# Antibody Fv design against the ribonuclease VapC

A lone histidine, at the end of a helix and next to an aspartate, marks the site on the bacterial ribonuclease VapC that this antibody Fv faces. All structures here are predicted, and every effect on binding is a computational judgment of the interface, not a measurement.

Target sequence: MYILDTNVISAVRRPDRAPQVAAWLRARNEAELFLSVITLGEIERGIRAQERINPVFAADLRAWVDRTVRLFSDRILPFGADDARIWGRLSQDIGNSGADLMIAATALAHDAVVVTGNEDDFRPTGARLENPFRA

Starting design: VH: QVELVQSGAEVKKPGESLKISCKGSGYTFTDYNIGWVRQAPGKGLEWMGIILLYFDVIRYSPSFQGQVTISADKSISTAYLQWSSLKASDTAMYYCARTQGRLGSRALAYWGQGTLVTVSS VL: DIALTQPASVSGSPGQSITISCTGTSSDIGGSNYVSWYQQHPGKAPKLMIYEVSKRPSGVSNRFSGSKSGNTASLTISGLQAEDEADYYCSSRKVFSKITVFGGGTKLTVL

Co-folded model of the target and the binder:
């Protein structure tokens, strides 16, 4: 069970810019690939930040997000009460409260692997990690 | 050496309360998780729930949600399974088991000897 | 609610290889790398034989191997021995509910 972080799923939008990540994803069973609901929130925040500055790029991201949500419609993990309690413990222990810790909390609740290019952001959480950018 | 020692067999009547124990030794108790498994006489294994001790998170099977309470006393490395009101259908062997891995791990690698609970009138 | 499907029984002769199947859905077997296999002899606690589809715990014979294809996991026992006669249970974690489920169990008879 793999939870794709925002930087991994963003690389799929332009696979020519991240051929190693695209290859890693193709080597996996699609049924094992998941998104956190928090990743959708992060993408939405990113789109909102770009709407006035770079409206063409924001519209492209919007169209891509809508396709991605349809593709993953049965594989988007919710953020429930267990996830929130794990996140609360992690936030206090690490001294950070960002979205990466919320994704890590979901991963720990599922014993899932976080797939990310930003291993250092997740390493303190004890979540299982894989980095397709290094390969 | 990892070891889980469960409390002894129990003979109870319907409506009585019961709390059975599972004491872990030979490892850091709070780094791993304790699952509870039921086996009715002549039947298969049923997953009841798990306690994630590092996070103080408890997950129940829907079949057992509200029927039992899973808890732990970390100061004495002991997990508990508790009924407020036993039924005859609670007659079974109850196993505790420690997970193979740390934190969010679920695979049950080290098993207690079991506690036989008999509920009859 | 949703049990994993195992055959009720399988049999084999000493020295043969046998396979026990465990069939579920994309929400447990297909979507999960958390398939485990347990061996249980009569009157004894279960023993973990395979975890994470194909990993063997320390002390488990390499005669035991696990695999997964689609929504079906498999336990293969090569070089059958009399002591392999036991009940075998698969388990997996449900992806969304975070609960574990067991299969119904398979009785292995060594003839």
């Amino acid at each position: 069970m793999y939870i794709l972080d925002t930087n991994v799923i963003s690389a799929v939008r332009r696979p020519d810019r991240a051929p190693q990540v695209a290859a890693w994803l193709r080597a996996r069973n699609e049924a094992e690939l998941f998104l956190s609901v928090i990743t959708l929130g992060e993408i939405e925040r990113g789109i909102r930040a770009q709407e006035r500055i770079n409206p063409v790029f924001a519209a492209d991201l919007r169209a891509w997000v809508d396709r991605t949500v349809r593709l993953f419609s049965d594989r988007i993990l919710p953020f429930g009460a267990d996830d929130a309690r794990i996140w609360g413990r992690l936030s206090q222990d690490i001294g950070n409260s960002g979205a990466d810790l919320m994704i890590a909390a979901t991963a720990l609740a599922h014993d899932a692997v976080v797939v990310t290019g930003n291993e250092d952001d997740f390493r303190p959480t004890g979540a299982r990690l894989e980095n397709p950018f290094r390969a | 050496q990892v070891e889980l020692v469960q409390s002894g067999a129990e003979v109870k009547k319907p409506g009585e309360s019961l709390k059975i124990s599972c004491k872990g030794s030979g490892y850091t108790f709070t780094d791993y998780n304790i699952g509870w498994v039921r086996q009715a006489p002549g039947k298969g294994l049923e997953w009841m729930g798990i306690i994630l001790l590092y996070f103080d998170v408890i997950r129940y099977s829907p079949s057992f949600q509200g029927q039992v309470t899973i808890s732990a006393d970390k100061s004495i490395s002991t997990a508990y399974l508790q009924w407020s009101s036993l039924k005859a259908s609670d007659t079974a062997m109850y196993y505790c088991a420690r997970t193979q891995g740390r934190l969010g791990s679920r695979a049950l690698a080290y098993w207690g000897q079991g506690t036989l609970v008999t509920v009859s009138s | 609610d949703i049990a994993l499907t195992q055959p009720a029984s399988v049999s084999g002769s000493p020295g043969q290889s046998i396979t026990i199947s465990c069939t579920g859905t994309s929400s447990d077997i297909g979507g999960s790398n958390y398939v485990s296999w347990y061996q249980q002899h009569p009157g004894k606690a279960p023993k973990l034989m395979i975890y994470e589809v194909s990993k063997r715990p320390s002390g488990v014979s390499n005669r035991f191997s696990g695999s997964k294809s689609g929504n079906t996991a498999s336990l293969t026992i090569s070089g059958l021995q009399a002591e392999d006669e036991a009940d075998y249970y698969c388990s997996s974690r449900k992806v969304f509910s975070k609960i574990t489920v067991f299969g119904g169990g398979t009785k292995l008879t060594v003839l």

Residues are numbered sequentially along each chain, not by an antibody scheme. Each trial mutates the best design so far, called the reference, and is compared with it.

## The hydrophobic patch under CDR-H2

In trial 1, heavy-chain L52W+F55M scores far below the starting design. Heavy-chain Phe55 originally rests against target Ile86, Arg89, Leu90 and Leu108, while heavy-chain Leu52 only grazes Ile86. The mutant cannot be placed reliably, so its contacts are unknown. Losing a ring suited to this largely nonpolar patch or crowding it with tryptophan could each be responsible.

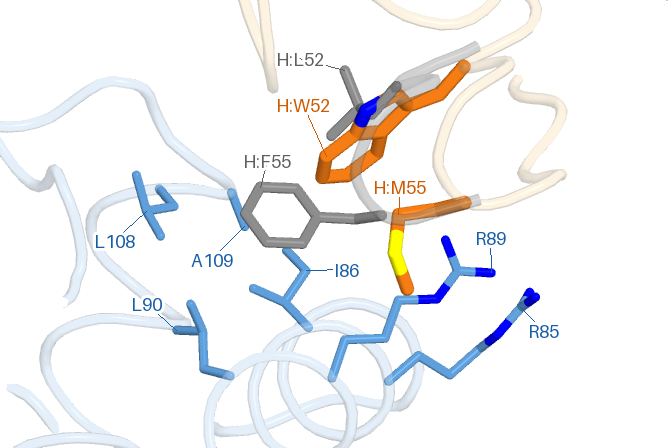
Heavy-chain L52W+F55M near target Ile86, Arg89, Leu90 and Leu108, with old side chains in gray, new ones in orange and target residues in blue. The close-ups each come from a single predicted structure, whose polar contacts are dashed; the description keeps to bonds found in a majority of the models.

## CDR-L1 and the target's N-terminus

Trial 2, light-chain Y34S, gives a predicted gain and becomes the reference. The tyrosine lies against target Met1 and Asp111 and hydrogen-bonds to the backbone of Asp111 and Ala112, whereas serine simply hydrogen-bonds to Asp111. Elsewhere, light-chain Gly31 gains a backbone hydrogen bond with target Met1, and light-chain Glu52 and Lys55 no longer sit near like charges on the target. The smaller side chain may let the light chain settle more comfortably.

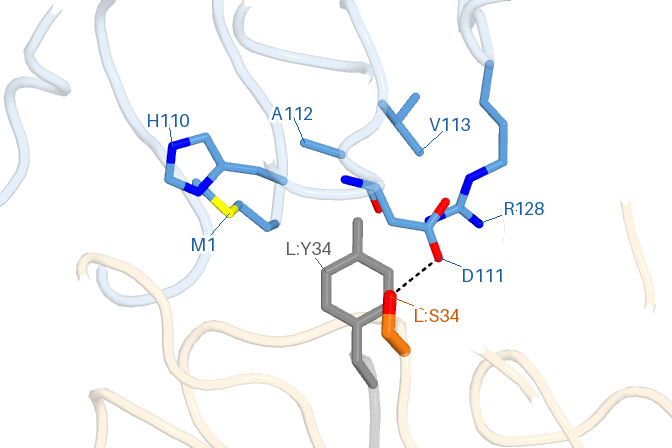
Light-chain Y34S near target Met1, Asp111 and Ala112.

With light-chain N33W, trial 3 is expected to be a weaker binder than the reference. Asparagine touches target Met1 and hydrogen-bonds to its backbone, while tryptophan leans on target Tyr2 and Val113 instead. The new nonpolar contact apparently does not repay the lost polar one, and asparagine stays.

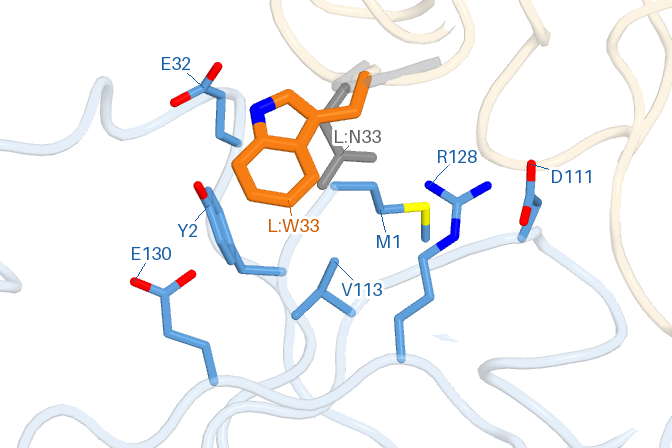
Light-chain N33W near target Met1, Tyr2 and Val113.

## Target His110 and the surrounding charges

Trial 4 combines heavy-chain R59K with light-chain K98M and scores level with the reference, so neither is kept. In CDR-H2, lysine preserves arginine's salt bridge to target Asp82. In CDR-L3, methionine gives up lysine's salt bridge to target Asp83 and its contact with His110, lying against Asp82 and Ala109. Packing may offset the lost charge pair, although the two mutations could also mask each other.

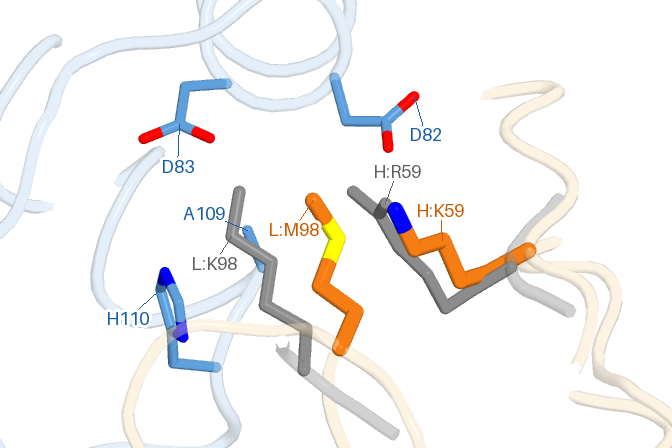
Heavy-chain R59K and light-chain K98M near target Asp82, Asp83, Ala109 and His110.

In trial 5, light-chain E52W+K98R scores above the reference, and both mutations carry forward. In CDR-L2, tryptophan trades glutamate's salt bridge with target Arg128 for packing across Asp111, Val113 and Arg128. Light-chain Arg98 retains lysine's contacts, including the salt bridge to target Asp83, and its broader guanidinium group adds a hydrogen bond to target His110. Light-chain Ser34 loses its hydrogen bond. This trial alone cannot assign the gain to either mutation.

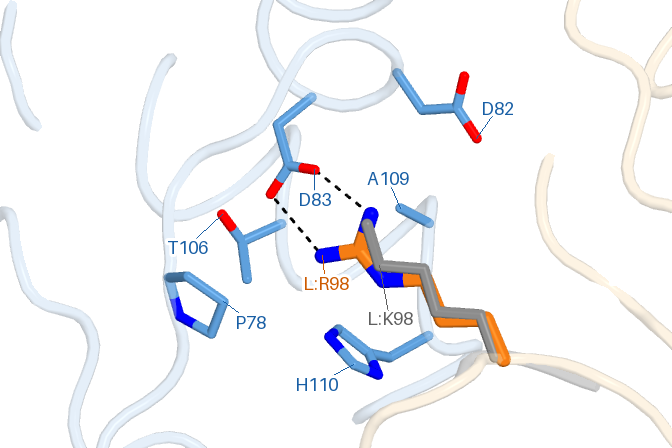
Light-chain K98R near target Asp83, Ala109 and His110.

Trial 6, light-chain R93Y in CDR-L3, is expected to be a stronger binder and is adopted. Arginine touches target His110 and Asp111 and hydrogen-bonds to the His110 backbone. Tyrosine packs against that histidine and hydrogen-bonds to its side chain and to the target Ala109 backbone. Light-chain Ser34 regains its bond to target Asp111, and light-chain Arg98 reaches the backbone of target Pro78. A rigid ring bearing a hydroxyl seems well matched to the histidine.

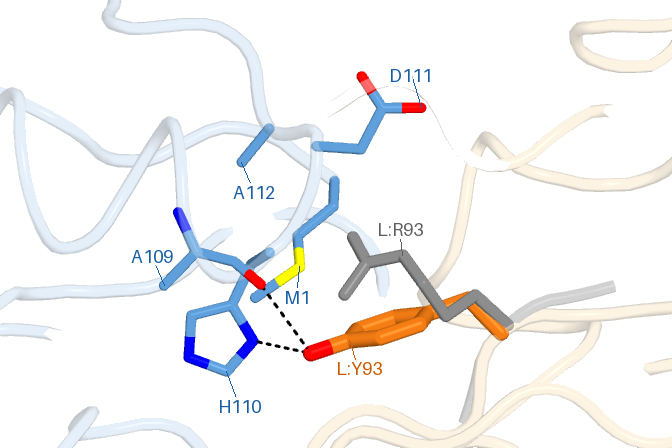
Light-chain R93Y near target Ala109, His110 and Asp111.

Heavy-chain G104R in CDR-H3 brings a predicted gain in trial 7 and joins the reference. Glycine hardly reaches the target, whereas arginine forms a salt bridge with target Asp111, lies along Asp111 and Arg128, and hydrogen-bonds to the Gly126 backbone. Heavy-chain Ser105 and Arg106 also gain hydrogen bonds. These additions appear to outweigh placing a positive charge near target Arg128.

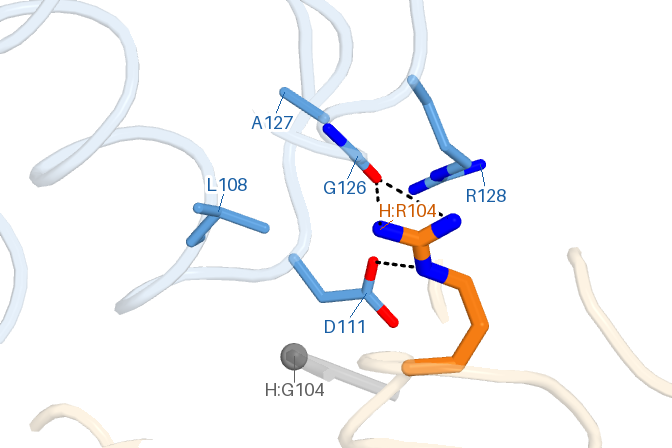
Heavy-chain G104R near target Asp111, Gly126 and Arg128.

## The target Phe34 patch and CDR-H3

Trial 8, light-chain V95F in CDR-L3, produces a large predicted loss. Both side chains contact target Met1 and Phe34, so the ring finds no new partner. Meanwhile, light-chain Ser32 and Asn33 lose their hydrogen bonds to target Met1 and Glu32, respectively, and heavy-chain Leu103 leaves target Leu108. The extra bulk probably displaces the surrounding loops.

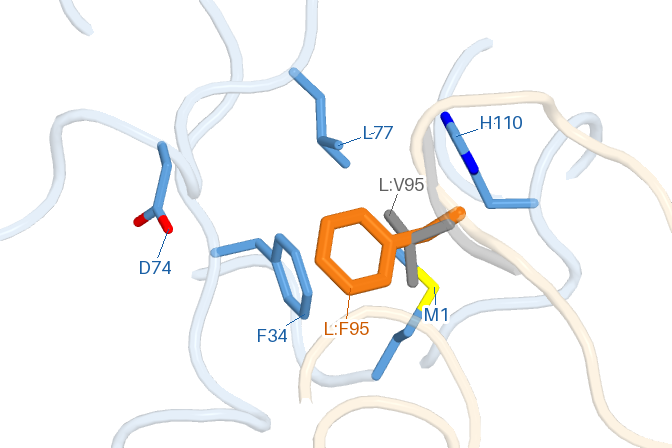
Light-chain V95F near target Met1 and Phe34.

Trial 9 pairs heavy-chain R106N with light-chain G31Y and scores below the reference. In CDR-H3, arginine hydrogen-bonds to the backbone of target Ala109 and His110 and rests on Asp111, a stretch the shorter asparagine scarcely reaches. In CDR-L1, tyrosine gains contact with target Ala31, Phe34 and Arg75 and a hydrogen bond to Asp74, but the loop loses its bonds to target Met1 and Glu32. Either mutation could explain the loss, and neither is kept.

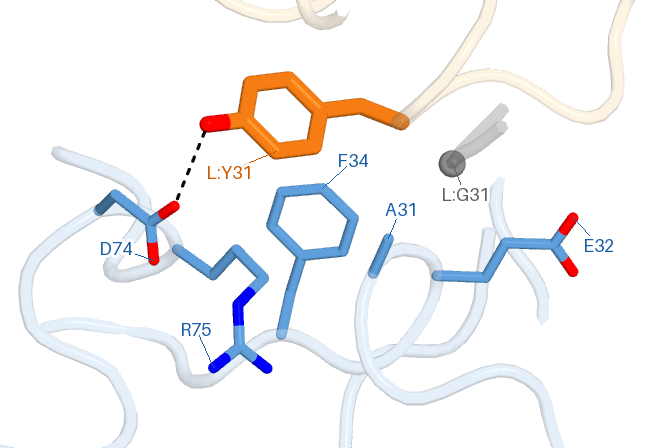
Light-chain G31Y near target Ala31, Phe34, Asp74 and Arg75.

In trial 10, the heavy-chain S105K mutant is expected to be a weaker binder. Lysine keeps serine's backbone hydrogen bond to target Asp111 and adds a bond to the Ala109 backbone. However, heavy-chain Tyr54 loses its side-chain contacts with target Arg89 and Asp93, and heavy-chain Leu103 parts from target Leu108. The local addition seems to come at the expense of fit elsewhere.

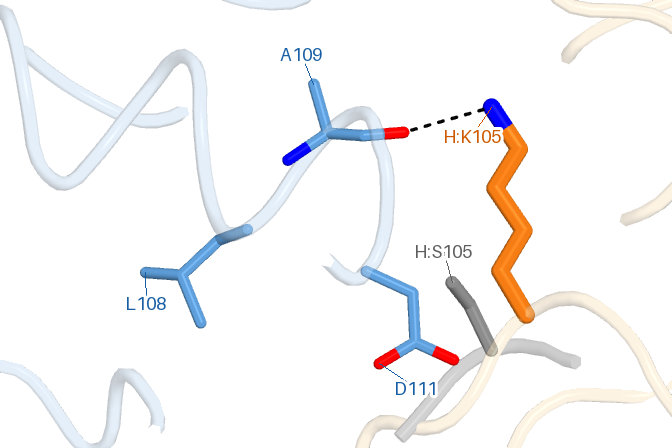
Heavy-chain S105K near target Leu108, Ala109 and Asp111.

## CDR-H2 along the charged helix

Trial 11, heavy-chain D56Y, leaves predicted binding essentially unchanged and is not retained. Aspartate hydrogen-bonds to target Arg85 through its backbone, while tyrosine only brushes that residue. Neither side chain appears to contribute much here.

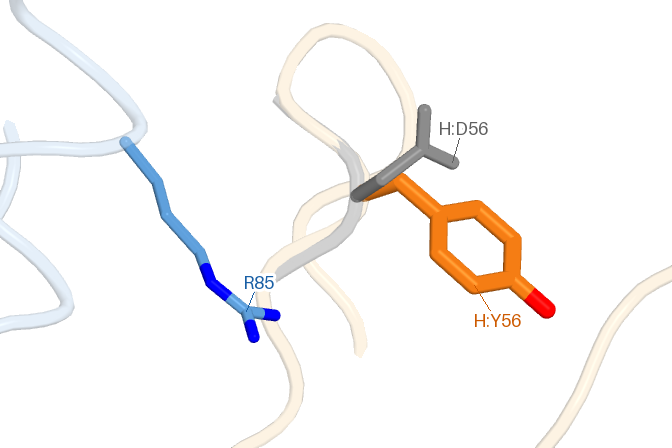
Heavy-chain D56Y near target Arg85.

Heavy-chain Y54W, in trial 12, scores far below the reference. Tryptophan keeps the backbone hydrogen bond to target Arg89 but loses tyrosine's packing on that residue and its hydrogen bond to target Asp93. Heavy-chain Leu103 and Arg104 also lose packing. The position probably depends on tyrosine's shape and hydroxyl, which a larger aromatic group cannot reproduce.

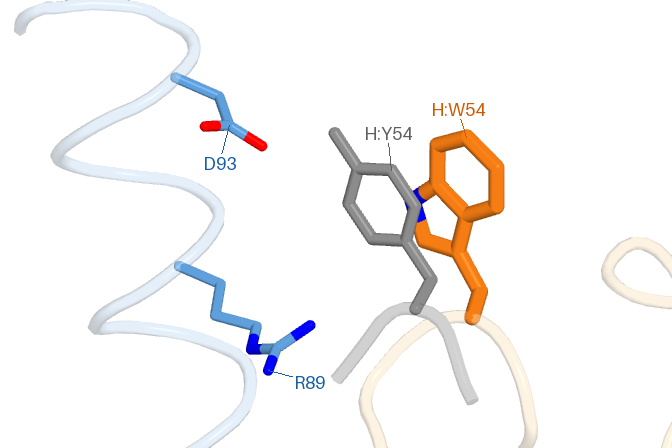
Heavy-chain Y54W near target Arg89 and Asp93.

## Light-chain contacts with target Arg128 and His110

Trial 13, the light-chain reversion W52E, scores about the same as the reference, which keeps tryptophan. A salt bridge to target Arg128 replaces packing against it, and the two appear interchangeable. This suggests that light-chain K98R drove the gain in trial 5, although the background has since changed.

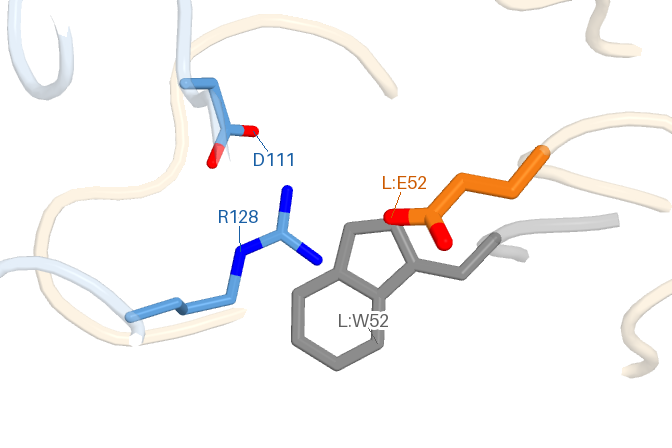
Light-chain W52E near target Asp111 and Arg128.

In trial 14, light-chain Y93N causes a large predicted loss. The reference tyrosine packs against target Met1 and His110 and hydrogen-bonds to the histidine side chain, whereas asparagine bonds only to the histidine's backbone. Heavy-chain Arg104 also loses its salt bridge to target Asp111. Together with trial 6, this implies that hydrogen bonding to the backbone here cannot substitute for the phenol ring.

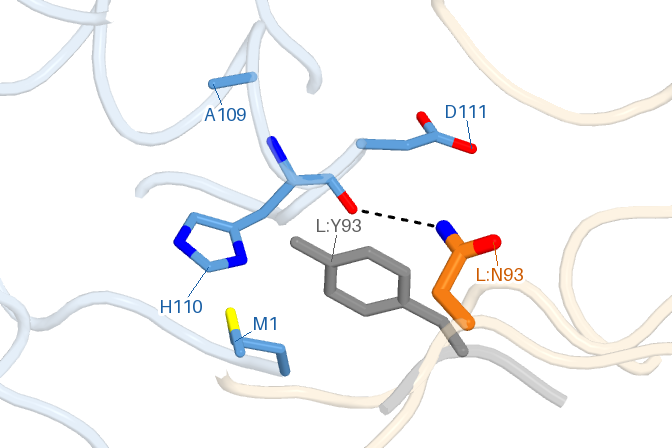
Light-chain Y93N near target Met1, His110 and Asp111.

## The whole interface

The best design is that of trial 7, which carries heavy-chain G104R and light-chain Y34S+E52W+R93Y+K98R. It scores far above the starting design, and its interface is predicted with confidence.

Final design: VH: QVELVQSGAEVKKPGESLKISCKGSGYTFTDYNIGWVRQAPGKGLEWMGIILLYFDVIRYSPSFQGQVTISADKSISTAYLQWSSLKASDTAMYYCARTQGRLRSRALAYWGQGTLVTVSS VL: DIALTQPASVSGSPGQSITISCTGTSSDIGGSNSVSWYQQHPGKAPKLMIYWVSKRPSGVSNRFSGSKSGNTASLTISGLQAEDEADYYCSSYKVFSRITVFGGGTKLTVL

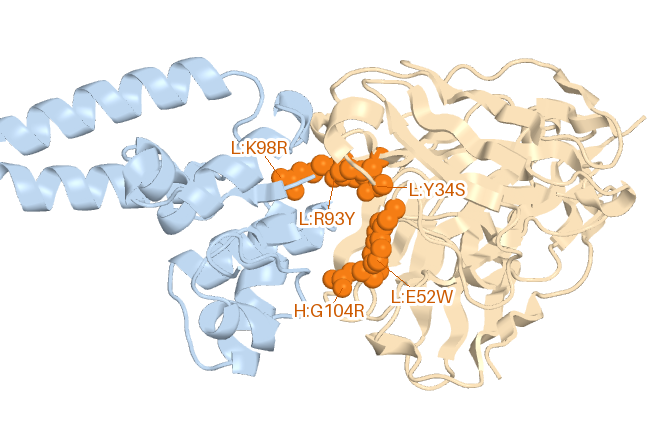
The final complex, with the target in pale blue, the binder in pale orange and side chains that differ from the start as orange spheres.

The predictions favor a binder that engages target His110 and Asp111 from both chains: tyrosine at light-chain 93 against the histidine, arginine at heavy-chain 104 paired with the aspartate, and probably arginine at light-chain 98 spanning target Asp83 and His110. They prefer a small serine to tyrosine at light-chain 34, although it makes no direct contact in the final model. On the neighboring helix, they favor heavy-chain Tyr54 against target Arg89 and Asp93. Heavy-chain Phe55 and Arg106 also look worth keeping, though each is changed only alongside another mutation.

Heavy-chain 56 and light-chain 52 tolerate the alternatives tried. The predictions disfavor bulkier replacements at light-chain 33 and 95 and heavy-chain 54 and 105, where added size costs existing hydrogen bonds, and a short polar side chain in place of the ring at light-chain 93.